This site asks two things of a binder at once. Much of it is a greasy, aromatic surface that rewards side chains able to leave water behind, yet acidic and basic groups sit around and between those patches, so a misplaced charge or an unpaired polar group could be costly. The target is a DUF4440 domain-containing protein from Hyphomicrobiales, and the binder is a small helical protein. Everything said here about structure and binding comes from computation; nothing was measured.

Target sequence: MSVLKEKLFDLEEGFWEGDAEFYRLNADEKCLVAFPGMVEVLENEALAGTVKQDDRWKDVTFSAQKLLCPAPTVAVIAYEATARKADGEPQRSSVTSGYIDRDGKWKLAWHHHTPLS
Starting binder sequence: SANRVLIRILLRQLERMSRAMGNRNPRMRKIIRKIRRVLEEEEDHDEDEEEEEEEEELIEEVANFVRNLRRDDYDEYRPFIDQFEFILDYFPF

Here is the predicted structure of the unmutated complex.
């Protein structure tokens, strides 16, 4: 796995499990978030503000990880995830997230989350 | 506030669901009006605990309403209900 691929999947895990401060630091100025039936473009503070500290994903694992860099400052990752909430059952998802390099720091610019089954 | 961002997203989804039902669900229209009233109120930068509690209660009221729709076997609207519950439970990631 390339150094960039490892870095981006480390960041991605942080968005699954991390708190609002992680989002403030690592999401871009505007970030597109998509779920089935919903697409929003949120400014950094608005997105981070929706993160509830006591409601983060646990036991996150990734599989089928792919990386595509269509430009030197743009990276797209795609993967399947398994994760759970607190006392919930594991959920499977298909995910695509986009990152942009802002002065040597990769920032989340989009996230598309689709539940599998 | 963070709660008000989520409340706006939920309002948009409720409005889409209401239109899909032909705007024929009076309880849904009532909850939409309640949300609109809350969003029309000015918020200051430093919301107090009472205002945050009211917003949290509204989010829970919306969640309970949607769960009741599923329990009442609204099969033809099942995809909207599924999408709404997924957003409620898992947004932003």
């Amino acid at each position: 796995m390339s150094v960039l691929k490892e870095k981006l999947f480390d960041l991605e895990e942080g968005f699954w499990e991390g708190d609002a401060e992680f989002y403030r630091l690592n999401a871009d100025e505007k970030c597109l978030v998509a779920f089935p039936g919903m697409v929003e473009v949120l400014e950094n503070e608005a997105l981070a503000g929706t993160v509830k500290q006591d409601d983060r994903w646990k036991d996150v694992t990734f599989s089928a990880q792919k990386l595509l860099c269509p430009a030197p400052t743009v990276a797209v990752i795609a993967y399947e995830a398994t994760a759970r909430k607190a006392d919930g059952e594991p959920q499977r998802s298909s995910v695509t997230s986009g990152y942009i390099d802002r002065d040597g720091k990769w920032k989340l610019a989009w996230h598309h989350h689709t539940p599998l089954s | 506030s963070a709660n008000r961002v989520l409340i706006r997203i939920l309002l948009r989804q409720l409005e889409r669901m209401s239109r899909a039902m032909g705007n024929r669900n009076p309880r849904m229209r009532k909850i939409i009006r309640k949300i609109r009233r809350v969003l029309e109120e000015e918020e200051d930068h430093d919301e107090d605990e009472e205002e945050e509690e009211e917003e949290e209660e509204l989010i829970e009221e919306v969640a309970n309403f949607v769960r009741n729709l599923r329990r009442d076997d609204y099969d033809e609207y099942r995809p909207f209900i599924d999408q709404f519950e997924f957003i409620l439970d898992y947004f932003p990631f």

In the starting model, the binder's helix 1 ran along the target's A46, T50, M38 and E40, with R12 in a salt bridge to E40. Helix 4 covered F35, W57, K85 and P115. The chain then ended in a loop, F91-P92-F93, set among target residues that include F35, L42, F15, W16 and Y23. Each round below altered the parent sequence, and substitutions were carried forward only when the set was predicted to improve on it.

### Round 1: R12, Q83 and F93

The substitutions were R12->K, Q83->D and F93->M. R12, on helix 1, held its salt bridge to the target's E40; Q83, on helix 4, lay against P36; and F93, in the final loop, sat among E12, F15, W16, Y23, L108 and H111, with its backbone hydrogen-bonded to H113. In terms of binding the target, the set presumably left the binder on par with the parent sequence, which stayed in place. K12 kept the salt bridge and D83 still met P36. M93 lost Y23 and L108, and its backbone bonded to W57 instead. Methionine is also hydrophobic, which may be why the loss was tolerated.

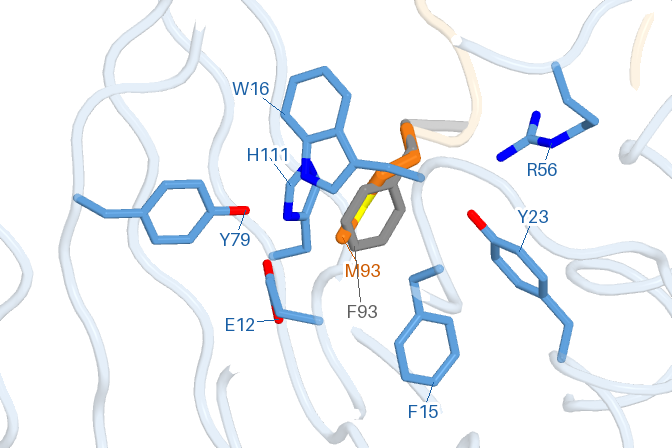
F93->M in close-up, with the old side chain gray, the new one orange and the target's residues, including F15, W16, Y23 and H111, blue. Dashes in these pictures mark polar contacts in a single prediction; the text goes by what most predictions agree on, which may be fewer bonds.

### Round 2: D89, F91 and F93

This round combined D89->R, F91->D and F93->S. D89, near the end of helix 4, made a backbone hydrogen bond to the target's K85. F91 filled a space lined by V33, F35, M38, L42 and T50, and F93 was as described above. The predicted change in binding was a decrease, and a large one. None of the three new residues could be placed reliably. Two aromatic rings had given way to a charged and a small polar side chain, a likely cause, though the set cannot say which substitution mattered most.

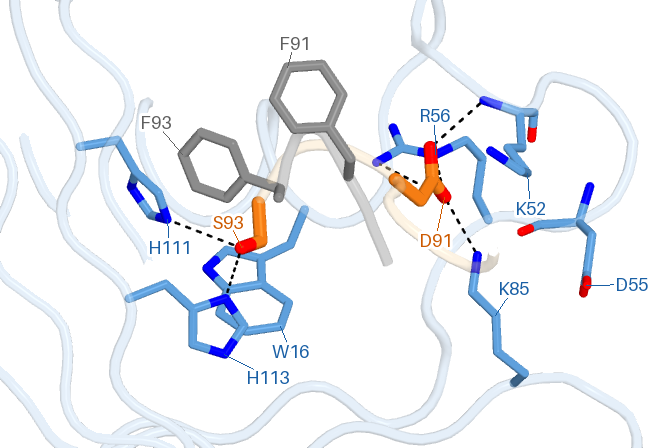
F93->S and F91->D, drawn with the target's W16, K85, H111 and H113 among others.

### Round 3: Y90

Y90->P was a single substitution on helix 4, where the tyrosine packed against the target's W57 and K85. Its modelled effect was to hurt binding to the target badly. The model gave no trustworthy position for P90. Proline has no aromatic ring to offer W57, which probably accounts for part of the loss.

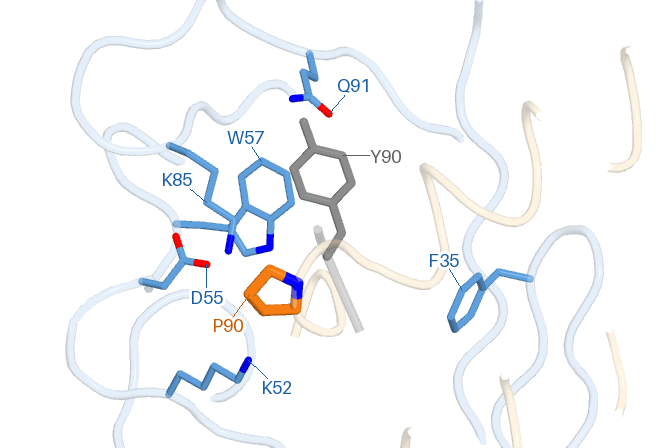
Y90->P beside the target's F35, W57, K85 and Q91.

### Round 4: V5

V5->Q changed a helix 1 residue that rested on the target's A46 and T50. The model output was impaired binding, by a plain margin. Q5 touched A46 and G49, P92 picked up T50, and I9 let go of E40. A polar side chain had replaced a hydrophobic one with no new hydrogen bond to show for it, which may explain the drop.

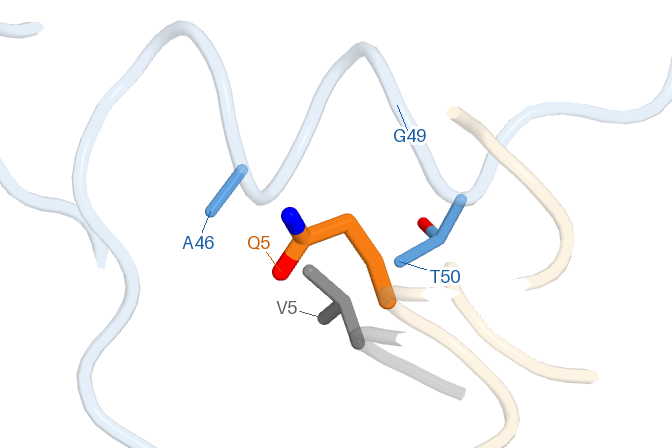
V5->Q with the target's A46, G49 and T50.

### Round 5: A2

A2->G came at the start of helix 1, where the alanine met the target's G49. As far as binding the target goes, this substitution was predicted to be beneficial, and it became part of the parent sequence. G2 itself made only faint contact with G49 and T50. Its neighbors gained: V5 reached L42, I9 reached M38, and the Q13 side chain hydrogen-bonded to the backbone of G37. The smaller residue may have let the rest of the helix fit better.

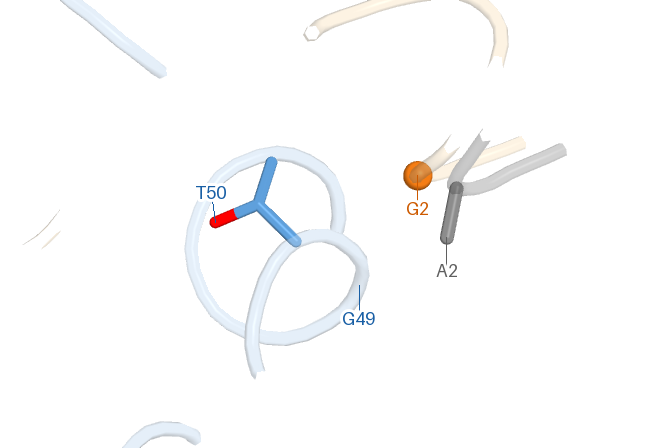
A2->G at the target's G49 and T50.

### Round 6: G2, Q83 and P92

From the new parent came G2->Q, Q83->Y and P92->W. G2 had only its light touch on the target's G49 and T50, Q83 lay on P36, and P92, in the closing loop, packed against Y23 and L47. In terms of binding the target, the set presumably made the binder far inferior to the parent sequence. No reliable placement emerged for any of the three. All were larger than what they replaced, so crowding is a reasonable suspicion, but the blame cannot be divided.

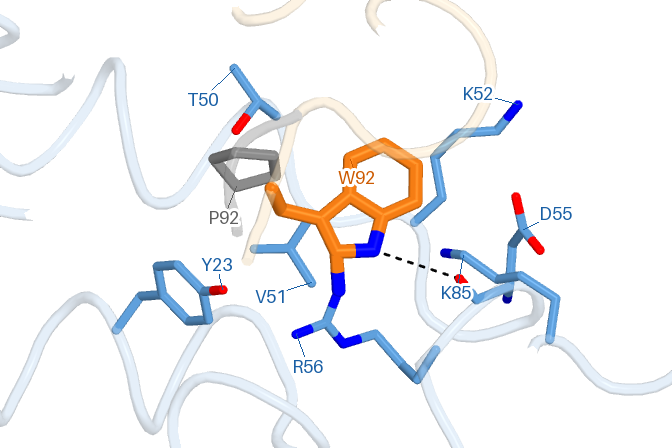
P92->W with the target's Y23, T50, V51 and R56 among the residues drawn.

### Round 7: F86

F86->L changed a helix 4 residue that covered the target's F35, P36, H113 and P115. The predicted change in binding was essentially none, and the parent sequence stood. L86 kept F35 and P115 but gave up P36 and H113, while Y90 gained P115. Leucine is smaller but still hydrophobic, which probably suffices here.

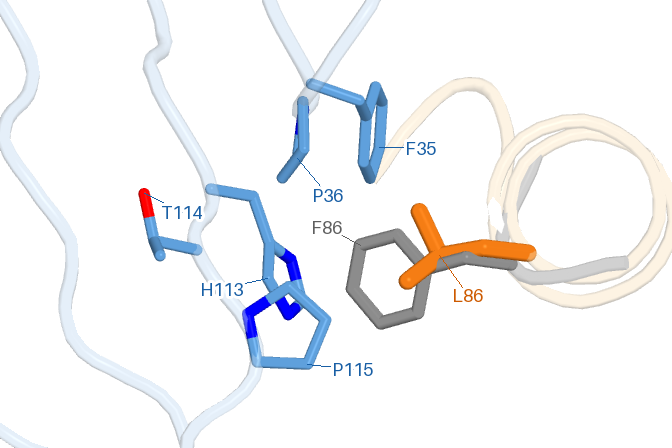
F86->L near the target's F35, P36, H113 and P115.

### Round 8: V5, D89 and F93

V5->L, D89->P and F93->Q were made together. V5 now touched the target's L42, A46 and T50; D89 kept its backbone hydrogen bond to K85; and F93 sat in its aromatic surroundings, its backbone bonded to H111 and H113. The combination was predicted to hurt binding severely. The new residues had no dependable pose. Swapping the F93 ring for a polar amide is one plausible cause, but the other two substitutions cannot be cleared.

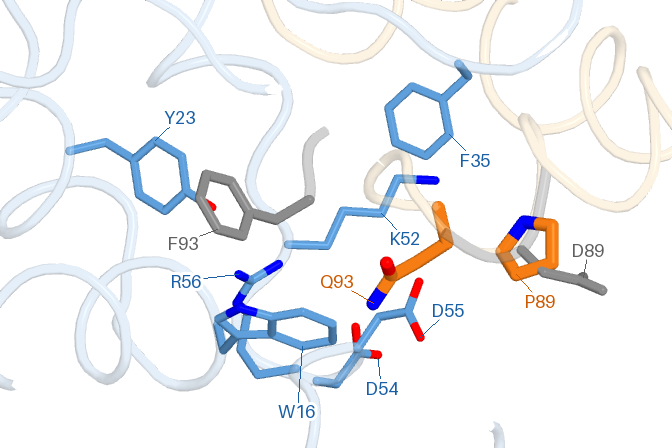
F93->Q and D89->P laid onto the earlier design's pose, with the target's W16, Y23, F35 and K52 among those drawn.

### Round 9: L6, I9 and Q83

The substitutions were L6->N, I9->M and Q83->K. L6, on helix 1, had no lasting contact with the target; I9 packed on M38 and E40; Q83 lay on P36. The model output was practically unaltered binding, so nothing was carried forward. The N6 side chain hydrogen-bonded to the backbone of T50, M9 kept E40 only, and K83 moved to G37. Against that, Q13 and R16 both lost their hydrogen bonds to the G37 backbone. Gains and losses may simply have offset each other.

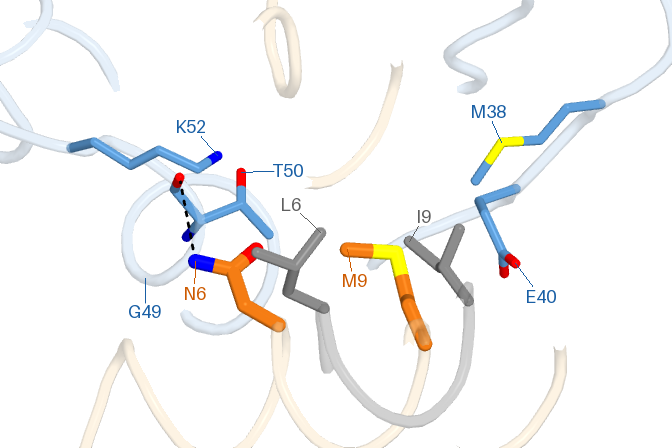
I9->M and L6->N with the target's M38, E40, G49 and T50.

### Round 10: G2, R16 and P92

This set was G2->Q, R16->N and P92->Y. G2 brushed the target's G49 and T50, the R16 side chain on helix 1 hydrogen-bonded to the backbone of G37, and P92 packed on Y23 and L47. As far as binding the target goes, the set was predicted to be strongly detrimental. The model could not settle the altered residues. R16->N removed a positive charge, and the other two substitutions added bulk; which of these did the damage is unresolved.

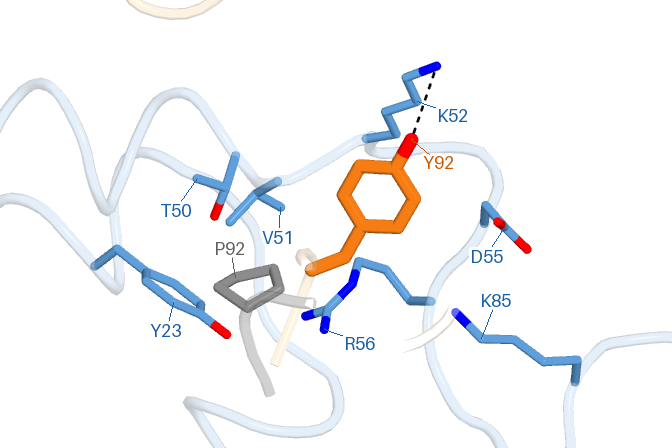
P92->Y with the target's Y23, T50, V51 and K85 among the residues drawn.

### Round 11: I9, Q83 and Y90

I9->N, Q83->L and Y90->W were tried together. I9 touched the target's M38 and E40, Q83 touched P36, and Y90 packed on F35 and W57 while hydrogen-bonding to Q91. In terms of binding the target, the trio presumably made the binder inferior to the parent sequence, by a plain margin. W90 reached more of the target, adding H113 and P115, and N9 hydrogen-bonded to E40. However, V5 lost A46 and T50, and R16 lost G37. That weakening along helix 1 may have outweighed the gains.

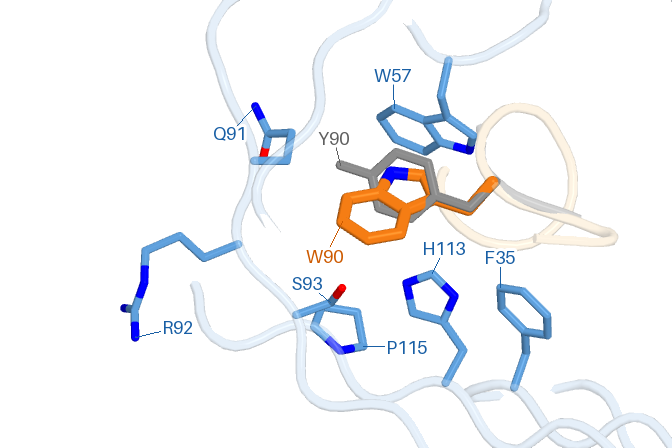
Y90->W with the target's F35, W57, Q91, H113 and P115.

### Round 12: F91

F91->Y added one hydroxyl to the loop residue seated among the target's V33, F35, M38, L42 and T50. The predicted change in binding was a large decrease. Y91 touched exactly the same residues, so the contacts alone do not explain it. The likeliest reason is the cost of placing a polar hydroxyl in mostly hydrophobic surroundings.

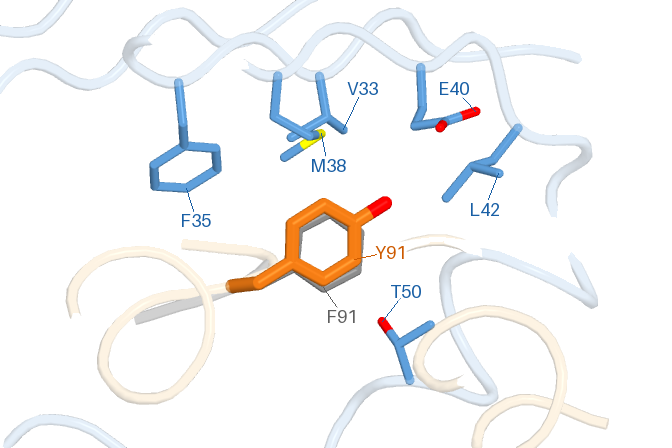
F91->Y among the target's V33, F35, M38, L42 and T50.

### Round 13: L6

L6->A shortened a helix 1 side chain that had no steady contact with the target. Its modelled effect was to hurt binding, plainly though not drastically. A6 grazed T50, and I87 gained F35. Nothing in these contacts accounts for the loss.

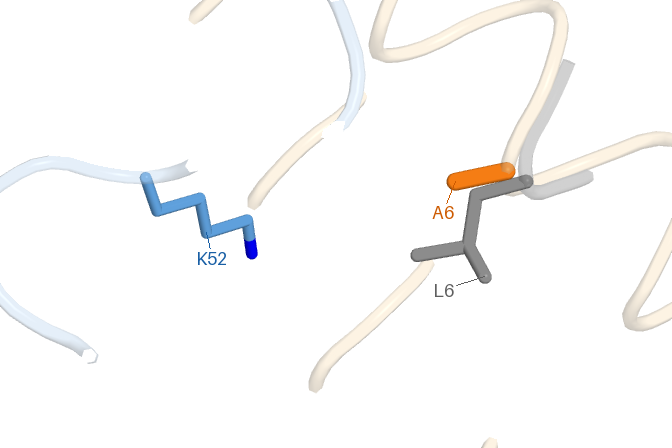
L6->A with the target's K52.

### Round 14: Y90, F91 and F93

Y90->W, F91->R and F93->E altered three neighboring aromatic residues. Y90 met the target's F35, W57 and Q91; F91 and F93 filled their two hydrophobic settings. The model output was severely impaired binding. No convincing pose was found for the new side chains. Two of them put charge where rings had been, a probable cause, though the tryptophan's share is unknown.

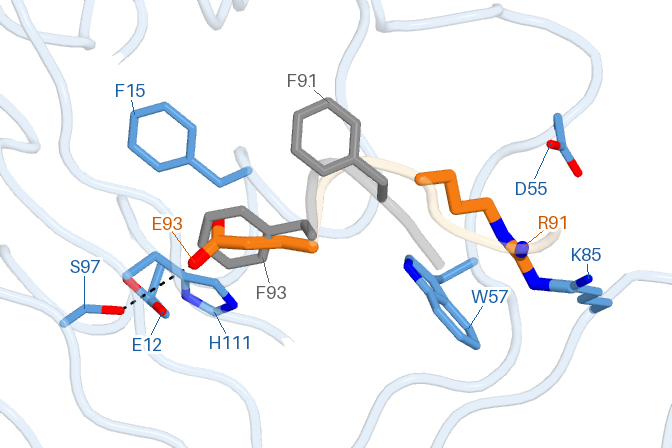
F93->E and F91->R with the target's E12, F15, K85 and H111 among those drawn.

### Round 15: I9, R12 and R16

All three substitutions, I9->M, R12->K and R16->K, fell on helix 1. I9 packed on the target's M38 and E40, R12 held the salt bridge to E40, and the R16 side chain hydrogen-bonded to the G37 backbone. As far as binding the target goes, the set was predicted to be beneficial, and all three joined the parent sequence alongside G2. K12 preserved the salt bridge, M9 kept E40, and K16 only grazed G37. L6 gained T50, and the Q83 side chain now hydrogen-bonded to the backbone of P36. Both lysines kept the positive charge, but the contacts do not show which substitution helped.

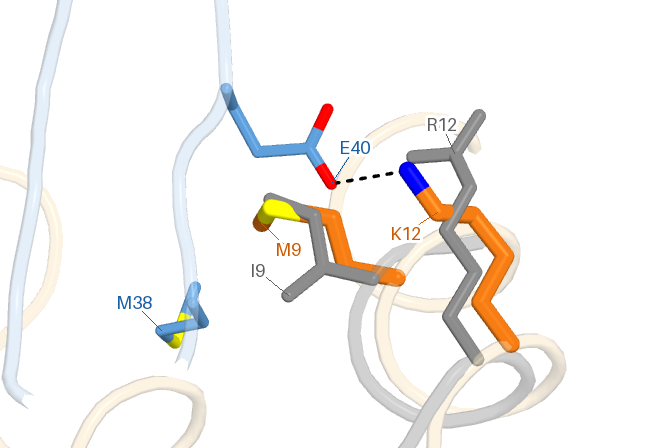
I9->M and R12->K with the target's M38 and E40.

### Round 16: F93

F93->H replaced the loop phenylalanine packed among the target's E12, F15, W16, Y23, L108 and H111. In terms of binding the target, it presumably made the binder inferior to the parent sequence, by a plain margin. H93 gained hydrogen bonds to E12, Y23 and H111 but lost its packing on L108. The more polar ring probably suits this largely aromatic setting less well, even with those bonds.

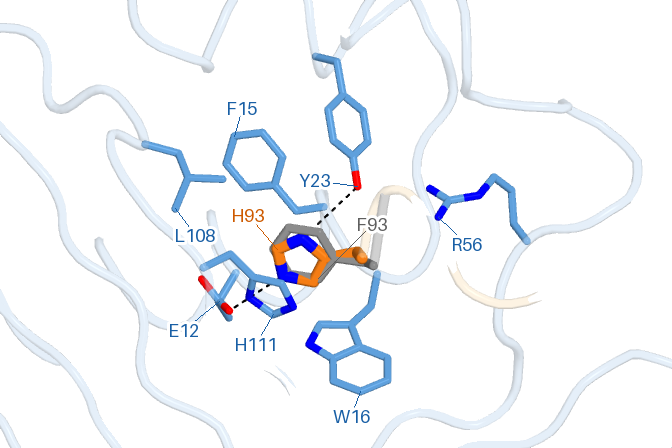
F93->H among the target's E12, F15, W16, Y23 and H111.

### Round 17: Q83

Q83->D acted on the helix 4 side chain that hydrogen-bonded to the backbone of the target's P36 and packed on G37. The predicted change in binding was a large decrease. D83 kept only packing on P36; L6 lost T50, and Y90 lost F35 and H113. The lost hydrogen bond may contribute, but the same aspartate was tolerated within the set in round 1, so its effect seems to depend on the surrounding sequence.

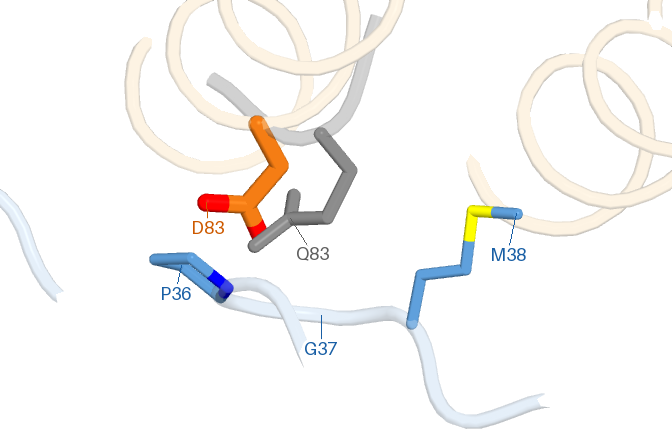
Q83->D with the target's P36, G37 and M38.

### Round 18: L6, N64 and Q83

The last set was L6->I, N64->R and Q83->D. L6 packed on the target's T50, N64 on helix 3 touched nothing there, and Q83 was as in round 17. The modelled effect was to hurt binding badly. I6 kept T50, R64 still made no contact, and D83 barely met P36. Aspartate alone had done similar harm in this parent, so it is the likeliest contributor.

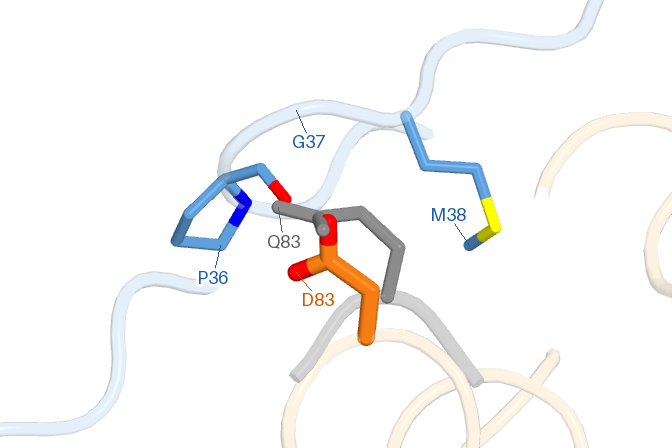
Q83->D, from the set with L6->I and N64->R, beside the target's P36, G37 and M38.

### The design that remained

The best design was the parent from round 15, carrying A2->G, I9->M, R12->K and R16->K. It was predicted to be far better than the starting binder.

Final binder sequence: SGNRVLIRMLLKQLEKMSRAMGNRNPRMRKIIRKIRRVLEEEEDHDEDEEEEEEEEELIEEVANFVRNLRRDDYDEYRPFIDQFEFILDYFPF

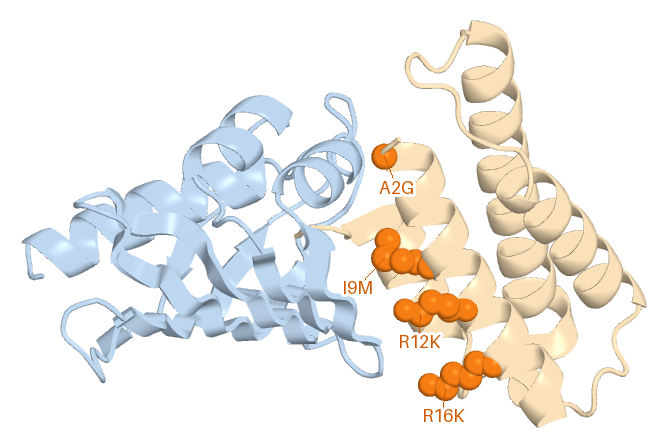
The whole final complex, with the target pale blue, the binder pale orange and the side chains that differ from the start shown as orange spheres.

### What this target wants from a binder

The predictions favor a hydrophobic, aromatic end to the chain. Position 91 wants phenylalanine: even tyrosine was costly, and charged residues appeared only in failing sets. Position 93 also favors phenylalanine; methionine passed within one set, while histidine alone was worse and serine, glutamine and glutamate came with large losses. Position 90 needs its aromatic ring rather than proline, with tryptophan unproven. Proline at 92 is the safer choice, since both larger aromatics arrived in failing sets, though always with G2->Q.

On helix 1, the predictions favor glycine at 2, a hydrophobic residue rather than glutamine at 5, leucine over alanine at 6, and a positive charge at 12 to pair with the target's E40. Methionine at 9 looks acceptable. On helix 4, position 86 accepts phenylalanine or leucine, and glutamine is the safest choice at 83. Above all, avoid putting charge or extra polarity into the hydrophobic settings of 91 and 93.